How does a protein grip a surface where greasy side chains lie beside polar groups and exposed backbone? Burying the former releases water, while burying the latter costs energy unless they find hydrogen-bond partners. Here a nanobody meets such a surface on a nuclear transport factor 2 family protein from Sphingobacterium. All structures and outcomes below are model predictions, untested by experiment.

Target: MNQREEIVRNYIQAYNNFDVEGMVQHFSEDVVFENIQNGVTTDSLEGIEAFKEQAESAKSFFEDREQVISELHESSNLIEVRIQYTASLAMDISDTMKQGDKIELAGKSYFYFNDQNQVVKLQDLS

Starting nanobody: QVQLVESGGGLVQPGGSLRLSCAASGFSSSSIISYWVRQAPGKGPEWLSHMVEVYFITKYTDSVKGRFTISRDNAKNTLYLQMNSLKPDDTAVYYCVAREGSDDKDYYWGQGTQVTVSS

The predicted pose of the binder on its target:
Amino acid sequence: MNQREEIVRNYIQAYNNFDVEGMVQHFSEDVVFENIQNGVTTDSLEGIEAFKEQAESAKSFFEDREQVISELHESSNLIEVRIQYTASLAMDISDTMKQGDKIELAGKSYFYFNDQNQVVKLQDLS
Amino acid sequence: QVQLVESGGGLVQPGGSLRLSCAASGFSSSSIISYWVRQAPGKGPEWLSHMVEVYFITKYTDSVKGRFTISRDNAKNTLYLQMNSLKPDDTAVYYCVAREGSDDKDYYWGQGTQVTVSS
Repeated sequence: MNQREEIVRNYIQAYNNFDVEGMVQHFSEDVVFENIQNGVTTDSLEGIEAFKEQAESAKSFFEDREQVISELHESSNLIEVRIQYTASLAMDISDTMKQGDKIELAGKSYFYFNDQNQVVKLQDLS
Repeated sequence: QVQLVESGGGLVQPGGSLRLSCAASGFSSSSIISYWVRQAPGKGPEWLSHMVEVYFITKYTDSVKGRFTISRDNAKNTLYLQMNSLKPDDTAVYYCVAREGSDDKDYYWGQGTQVTVSS
């Protein structure tokens, strides 16, 4: 397992453990995050501090959460992971999404690296 | 004092597109749940979609799924509703609604913006 693959697996383990500092351990200061749904960027963040703030806030919405890697492909300066996501809600969101409800989805993440093996961009697609 | 201000409504032909905006201010927490709601004449409110600020738990009613997309611009603290393939049945007042995630009693509503789909 090369260093970049290890960084990606460590990010996902930190995510699953609600460990925001572990998630950003190898992020550049100017990292960019994008969430993309059906080809549309639905949210974006610029900078490691903005990412950390939003990641800390996200913890309150879930009783548990887990990303499981189903496939991992590395090219050039990019690692693509395919994931299975499960979580349970810590609070009511709507009439059809209540505290304790389970969420399951399949998605992808693209991790982009600089020459210093820092993550400079993370894209979550679903 | 929380404020939500919608804009971008108007008259559009069937098959057309509009993008609604909702400028938000005054929230004391970063854990926000946002919603788009519409109310057509003679009908009750229809809660079209929601977005949990940080992880994008989004859900749409069947009537708009595949045609409408909720998104946000964190730098501008603005929520959007992109509406494509509009139909006369989409004619309604559209409201931006939000609450803080830990508080399920205080929903904040904008003033609404009229969308009319008519040839």

Numbering is sequential along each chain, not by an antibody scheme. Residues belong to the nanobody unless marked as the target's. Each trial mutates the running best, initially the starting design.

In CDR1, I33 rests against target F61 and I93; in CDR2, I57 contacts target F62, M97 and I103. Would I33L/I57V be predicted to bind less well than the running best? Yes, less well. L33 keeps the same partners, but V57 only grazes target M97 and I103. The shorter valine may underfill this hydrophobic patch, though leucine's shape could also matter.

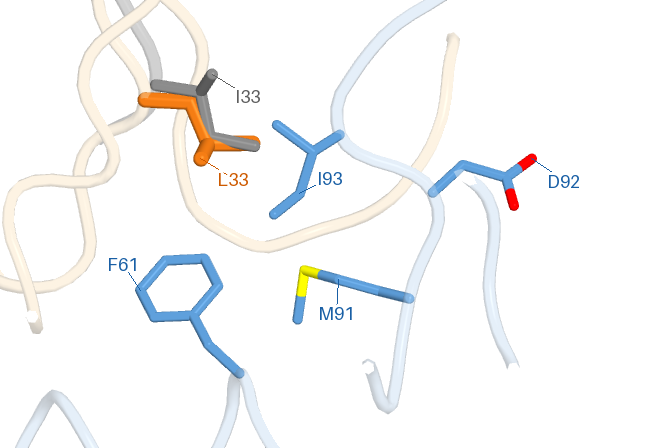
I33L beside target F61, M91, D92 and I93, with the old side chain gray, the new one orange and target residues blue. Each close-up shows one of several predicted models, with close polar atoms joined by dashes; the text goes by what most predictions agree on, which may be fewer bonds.

S31 in CDR1 touches target F61, and Y35 hydrogen-bonds to the backbone of target I93. Is S31V/Y35L a stronger binder, a weaker binder or no change? A weaker binder, by prediction. V31 adds contact with target Q54 and S57, but leucine has no hydroxyl to replace tyrosine's, and the lost bond plausibly outweighs the gains.

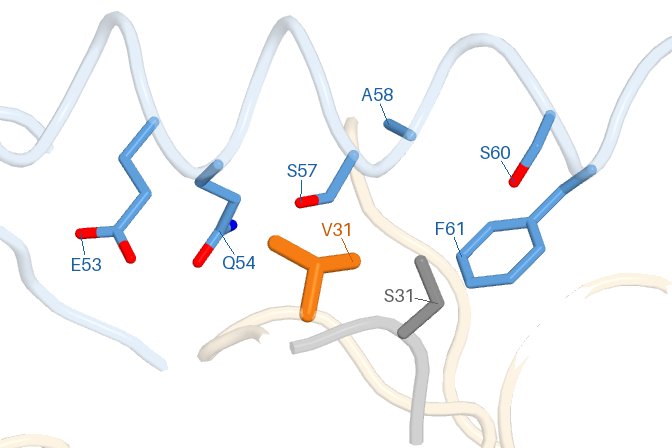
S31V among target Q54, S57 and F61.

In CDR2, F56 brushes target Q37 and T58 hydrogen-bonds to it. Does F56V/T58K reduce predicted affinity? Yes, it seems to fall. V56 remains marginal, while K58 lies against target Q37 and bonds to target T42 instead. Losing the aromatic ring or tying down a flexible lysine could be the cost.

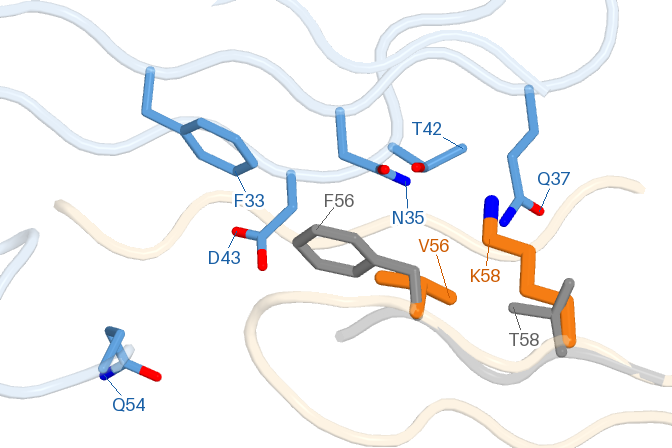
F56V/T58K near target Q37 and T42.

S30 in CDR1 skims target S57, while I57 sits on target F62, M97 and I103. Would S30K/I57F bind less well in the model? No, about as well, so the starting design stays. K30 forms a salt bridge with target E53, and F57 keeps target F62 and I103 but loses M97. The effects may cancel, or both may be small.

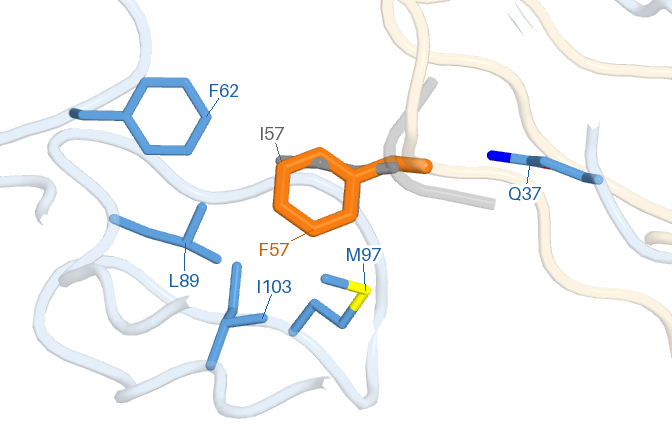
I57F near target F62, M97 and I103.

V54 in CDR2 leans on target Q54 and A58, I57 occupies its hydrophobic patch, and T58 bonds to target Q37. Where does V54G/I57L/T58I fall: stronger, weaker or unchanged? Predicted binding is essentially unchanged, and nothing is kept. G54 has little contact, L57 retains isoleucine's partners, and I58 trades the hydrogen bond for packing against target Q37 and T42. Leucine appears an adequate substitute at 57.

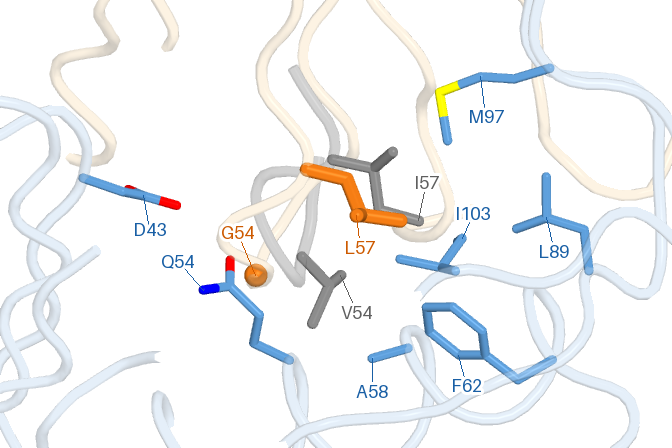
I57L and V54G with target Q54, A58, F62, M97 and I103.

E53 in CDR2 hardly reaches target Q54, while V54 and I57 still have their original partners. Does E53P/V54G/I57L lower computed affinity? No, affinity seems to rise, and this becomes the running best. P53 settles against target S57, A58 and F61, L57 adds target L89, and Y55 gains hydrogen bonds to target D43 and Q54. Rigid proline beside flexible glycine may shape a better-fitting turn. The previous trial shares V54G/I57L, which points toward proline, although the absence of T58I could also help.

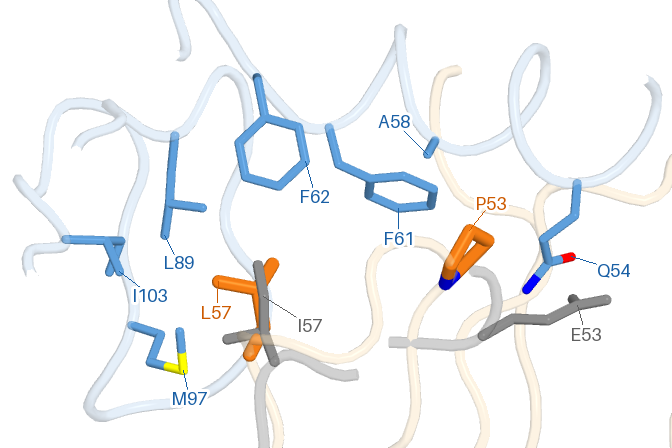
I57L and E53P with target A58, F61, F62, L89 and I103.

I33 contacts target F61 and I93, M51 in CDR2 grazes target T42, and F56 now lies against target Y85 and L105. Would I33Q/M51L/F56W be expected to bind less well? Yes, less well. Polar Q33 loses target I93, L51 stays peripheral, and W56 meets target D124 in place of its former partners. Both the glutamine and the bulky tryptophan probably sacrifice hydrophobic packing.

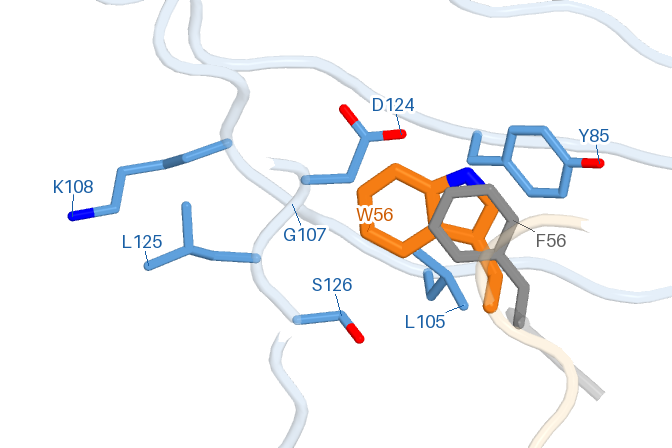
F56W near target Y85, L105 and D124.

V52 in CDR2 touches target I93. Y55 lies against target F33 and N35 and hydrogen-bonds to target Q37, D43 and Q54. Sort V52F/Y55G: stronger, weaker or no change? Stronger in the model, and both mutations carry forward. F52 spans target F61, F62, L89 and I93. Although the tyrosine's contacts vanish, the backbones of G54 and G55 now bond to target D43, and that of G54 to target Q54 too. The new ring likely fills the hydrophobic patch while the glycines let the loop approach closely, but their shares cannot be separated.

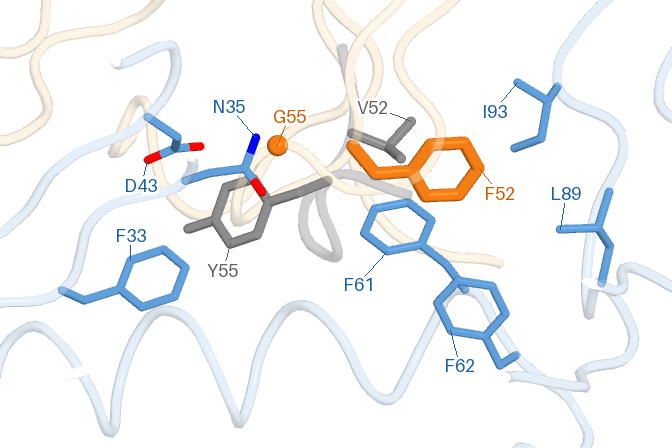
Y55G and V52F with target D43, F61, F62, L89 and I93.

I33 still meets target F61 and I93, K59 in CDR2 touches target M97, and S102 in CDR3 skims target S60 and M91. Does I33L/K59H/S102W reduce modelled affinity? Yes, it seems to drop sharply. L33 and H59 keep their partners, and W102 hardly touches the target. Framework N74 loses a backbone bond to target S44, but the contacts explain little of so large a fall.

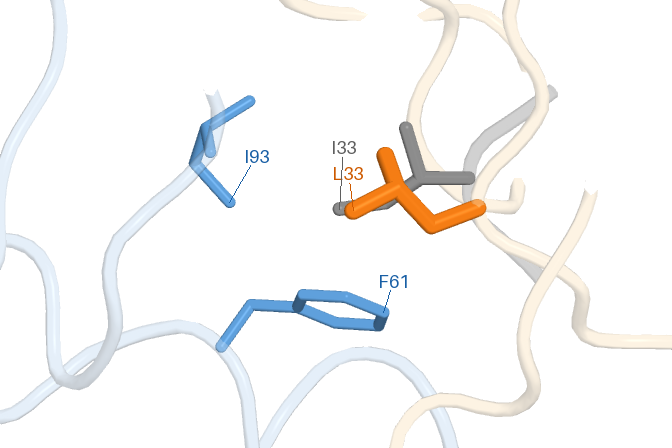
I33L against target F61 and I93.

S30 now rests on target Q54, and T58 on target Q37. Is S30Y/T58I predicted to bind less well than the running best? Yes, less well. Y30 adds target A50 and a hydrogen bond to target E53, and I58 adds target T42, while M51 loses T42. Extra bulk at these edges may disturb the fit elsewhere.

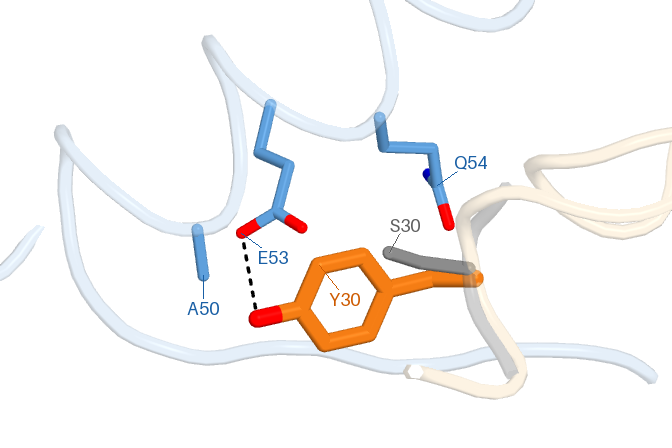
S30Y beside target A50, E53 and Q54.

I33 sits on target F61 and I93, and E100 in CDR3 brushes target M91. Does I33V/E100D belong with the stronger, weaker or unchanged binders? With the stronger, by prediction, so it becomes the running best. V33 keeps both partners and D100 stays marginal, while M51 gains target D43 and N74 packs against target S44. Shorter side chains may allow closer seating. Valine also preserves isoleucine's beta branch, which leucine and glutamine lack, though neither mutation is tested alone.

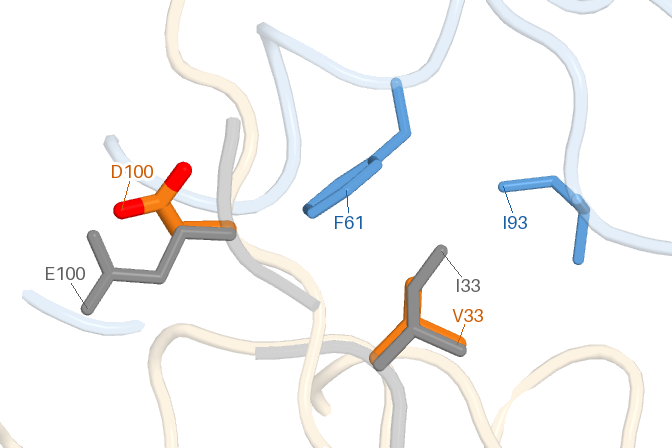
I33V/E100D, with target F61 and I93 drawn.

S34 in CDR1 and S102 make no lasting target contact, while F56 nestles against target F62, Y85 and L105. Does S34N/F56Y/S102D cut predicted affinity? Yes, it seems to fall steeply. N34 and D102 contribute almost no contact. Y56 shifts to target F33 and N35 and hydrogen-bonds to target D124, suggesting that its hydroxyl draws the ring out of a favorable hydrophobic site.

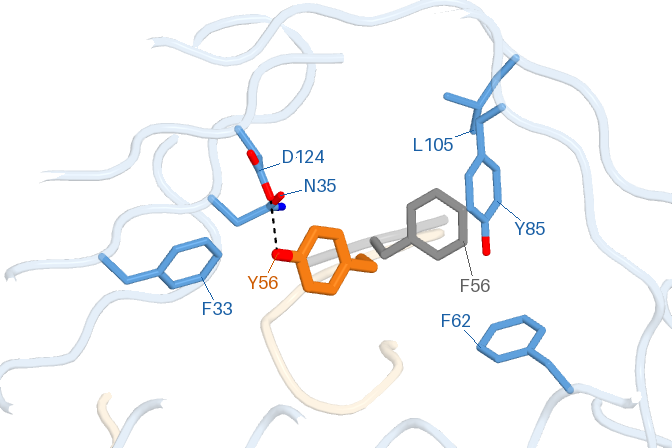
F56Y among target F33, N35, F62, Y85, L105 and D124.

S30 touches target Q54, T58 grazes target Q37, and S102 has no steady partner. Would S30Y/T58I/S102D bind less well in the model? Yes, far less well. Y30 and I58 make much the same contacts as before, and N74 loses its backbone bond to target S44. The deeper drop than with S30Y/T58I casts suspicion on D102, but the parent design differs too, and D102 has no target contact to explain it.

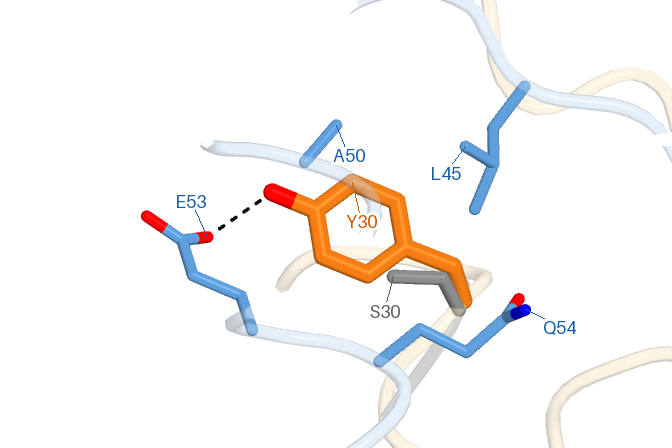
S30Y near target A50, E53 and Q54.

Y35 and CDR2's H50 both lie against target I93, with Y35 bonded to its backbone. Is Y35R/H50D stronger, weaker or no different? Much weaker, as computed. R35 forms a salt bridge with target D95, and D50 bonds to target S94 and T96, but the nanobody shifts and V33 loses target F61. Charged groups, which are costly to remove from water, seem poor replacements for rings covering a hydrophobic residue.

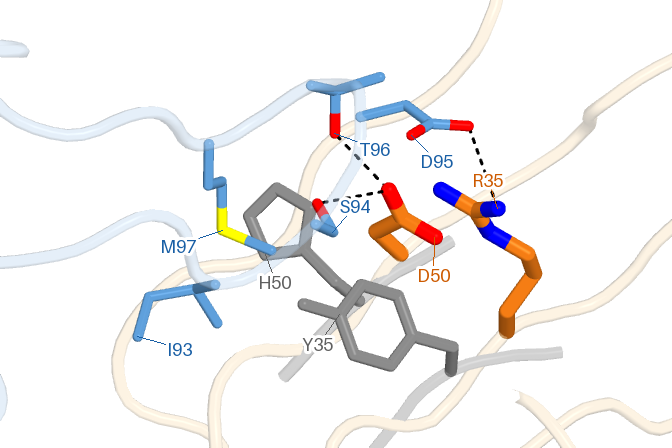
H50D and Y35R along target I93, S94, D95 and T96.

S31 lightly touches target S57 and F61, and F56 contacts target F62, Y85 and L105. Does S31K/F56Y reduce expected affinity? Yes, apparently by a large margin. K31 gains a salt bridge with target E53, but Y56 again moves to target D124, and both glycines lose their bonds to target D43. The repeated shift implicates the tyrosine, without clearing the lysine.

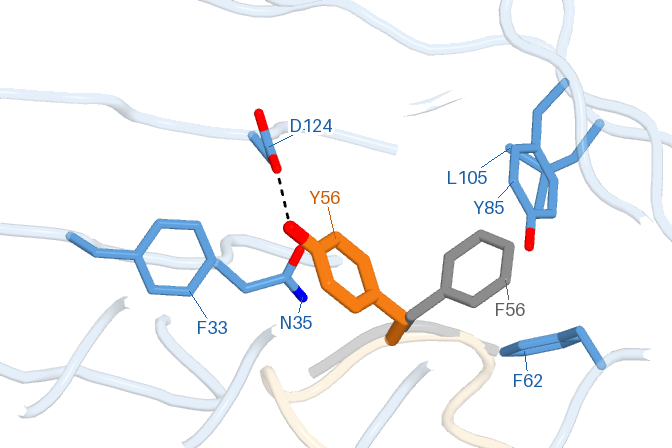
F56Y with target F33, N35, F62, Y85, L105 and D124.

The overall best is I33V/V52F/E53P/V54G/Y55G/I57L/E100D, predicted to bind far better than the start, with a confidently modelled interface.

Final nanobody: QVQLVESGGGLVQPGGSLRLSCAASGFSSSSIVSYWVRQAPGKGPEWLSHMFPGGFLTKYTDSVKGRFTISRDNAKNTLYLQMNSLKPDDTAVYYCVARDGSDDKDYYWGQGTQVTVSS

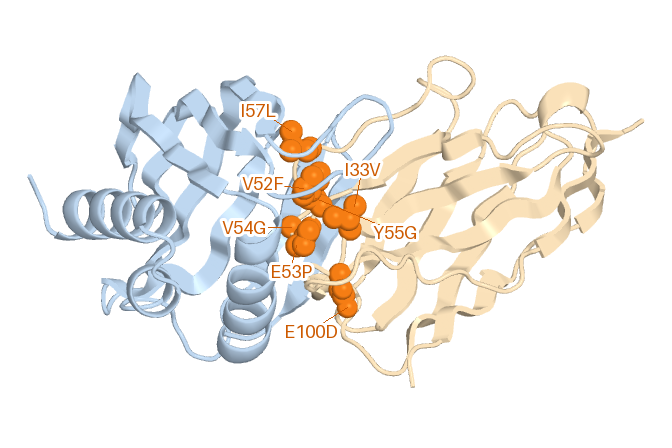
The final complex, with the target pale blue, the nanobody pale orange and side chains that differ from the start as orange spheres.

What does this target want? The predictions favor hydrophobic coverage by CDR2: phenylalanine at 52 over target F61, F62, L89 and I93, phenylalanine at 56 against target Y85 and L105, and leucine at 57 beside target I103. Between them, proline at 53 and glycines at 54 and 55 form a compact turn that offers backbone hydrogen bonds to target D43. Around target I93, they favor a small beta-branched residue at 33 and the rings of Y35 and H50. Framework R72 and N74 bond to the target strand from T42 to S44, and R99 to the backbone of target D92, though none of these is varied.

With the caution that mutations always come in groups, the predictions argue against tyrosine or tryptophan at 56, leucine or glutamine at 33, charges at 35 and 50, and replacing S102. Peripheral salt bridges and added bulk at 30, 31 or 58 bring no predicted gain.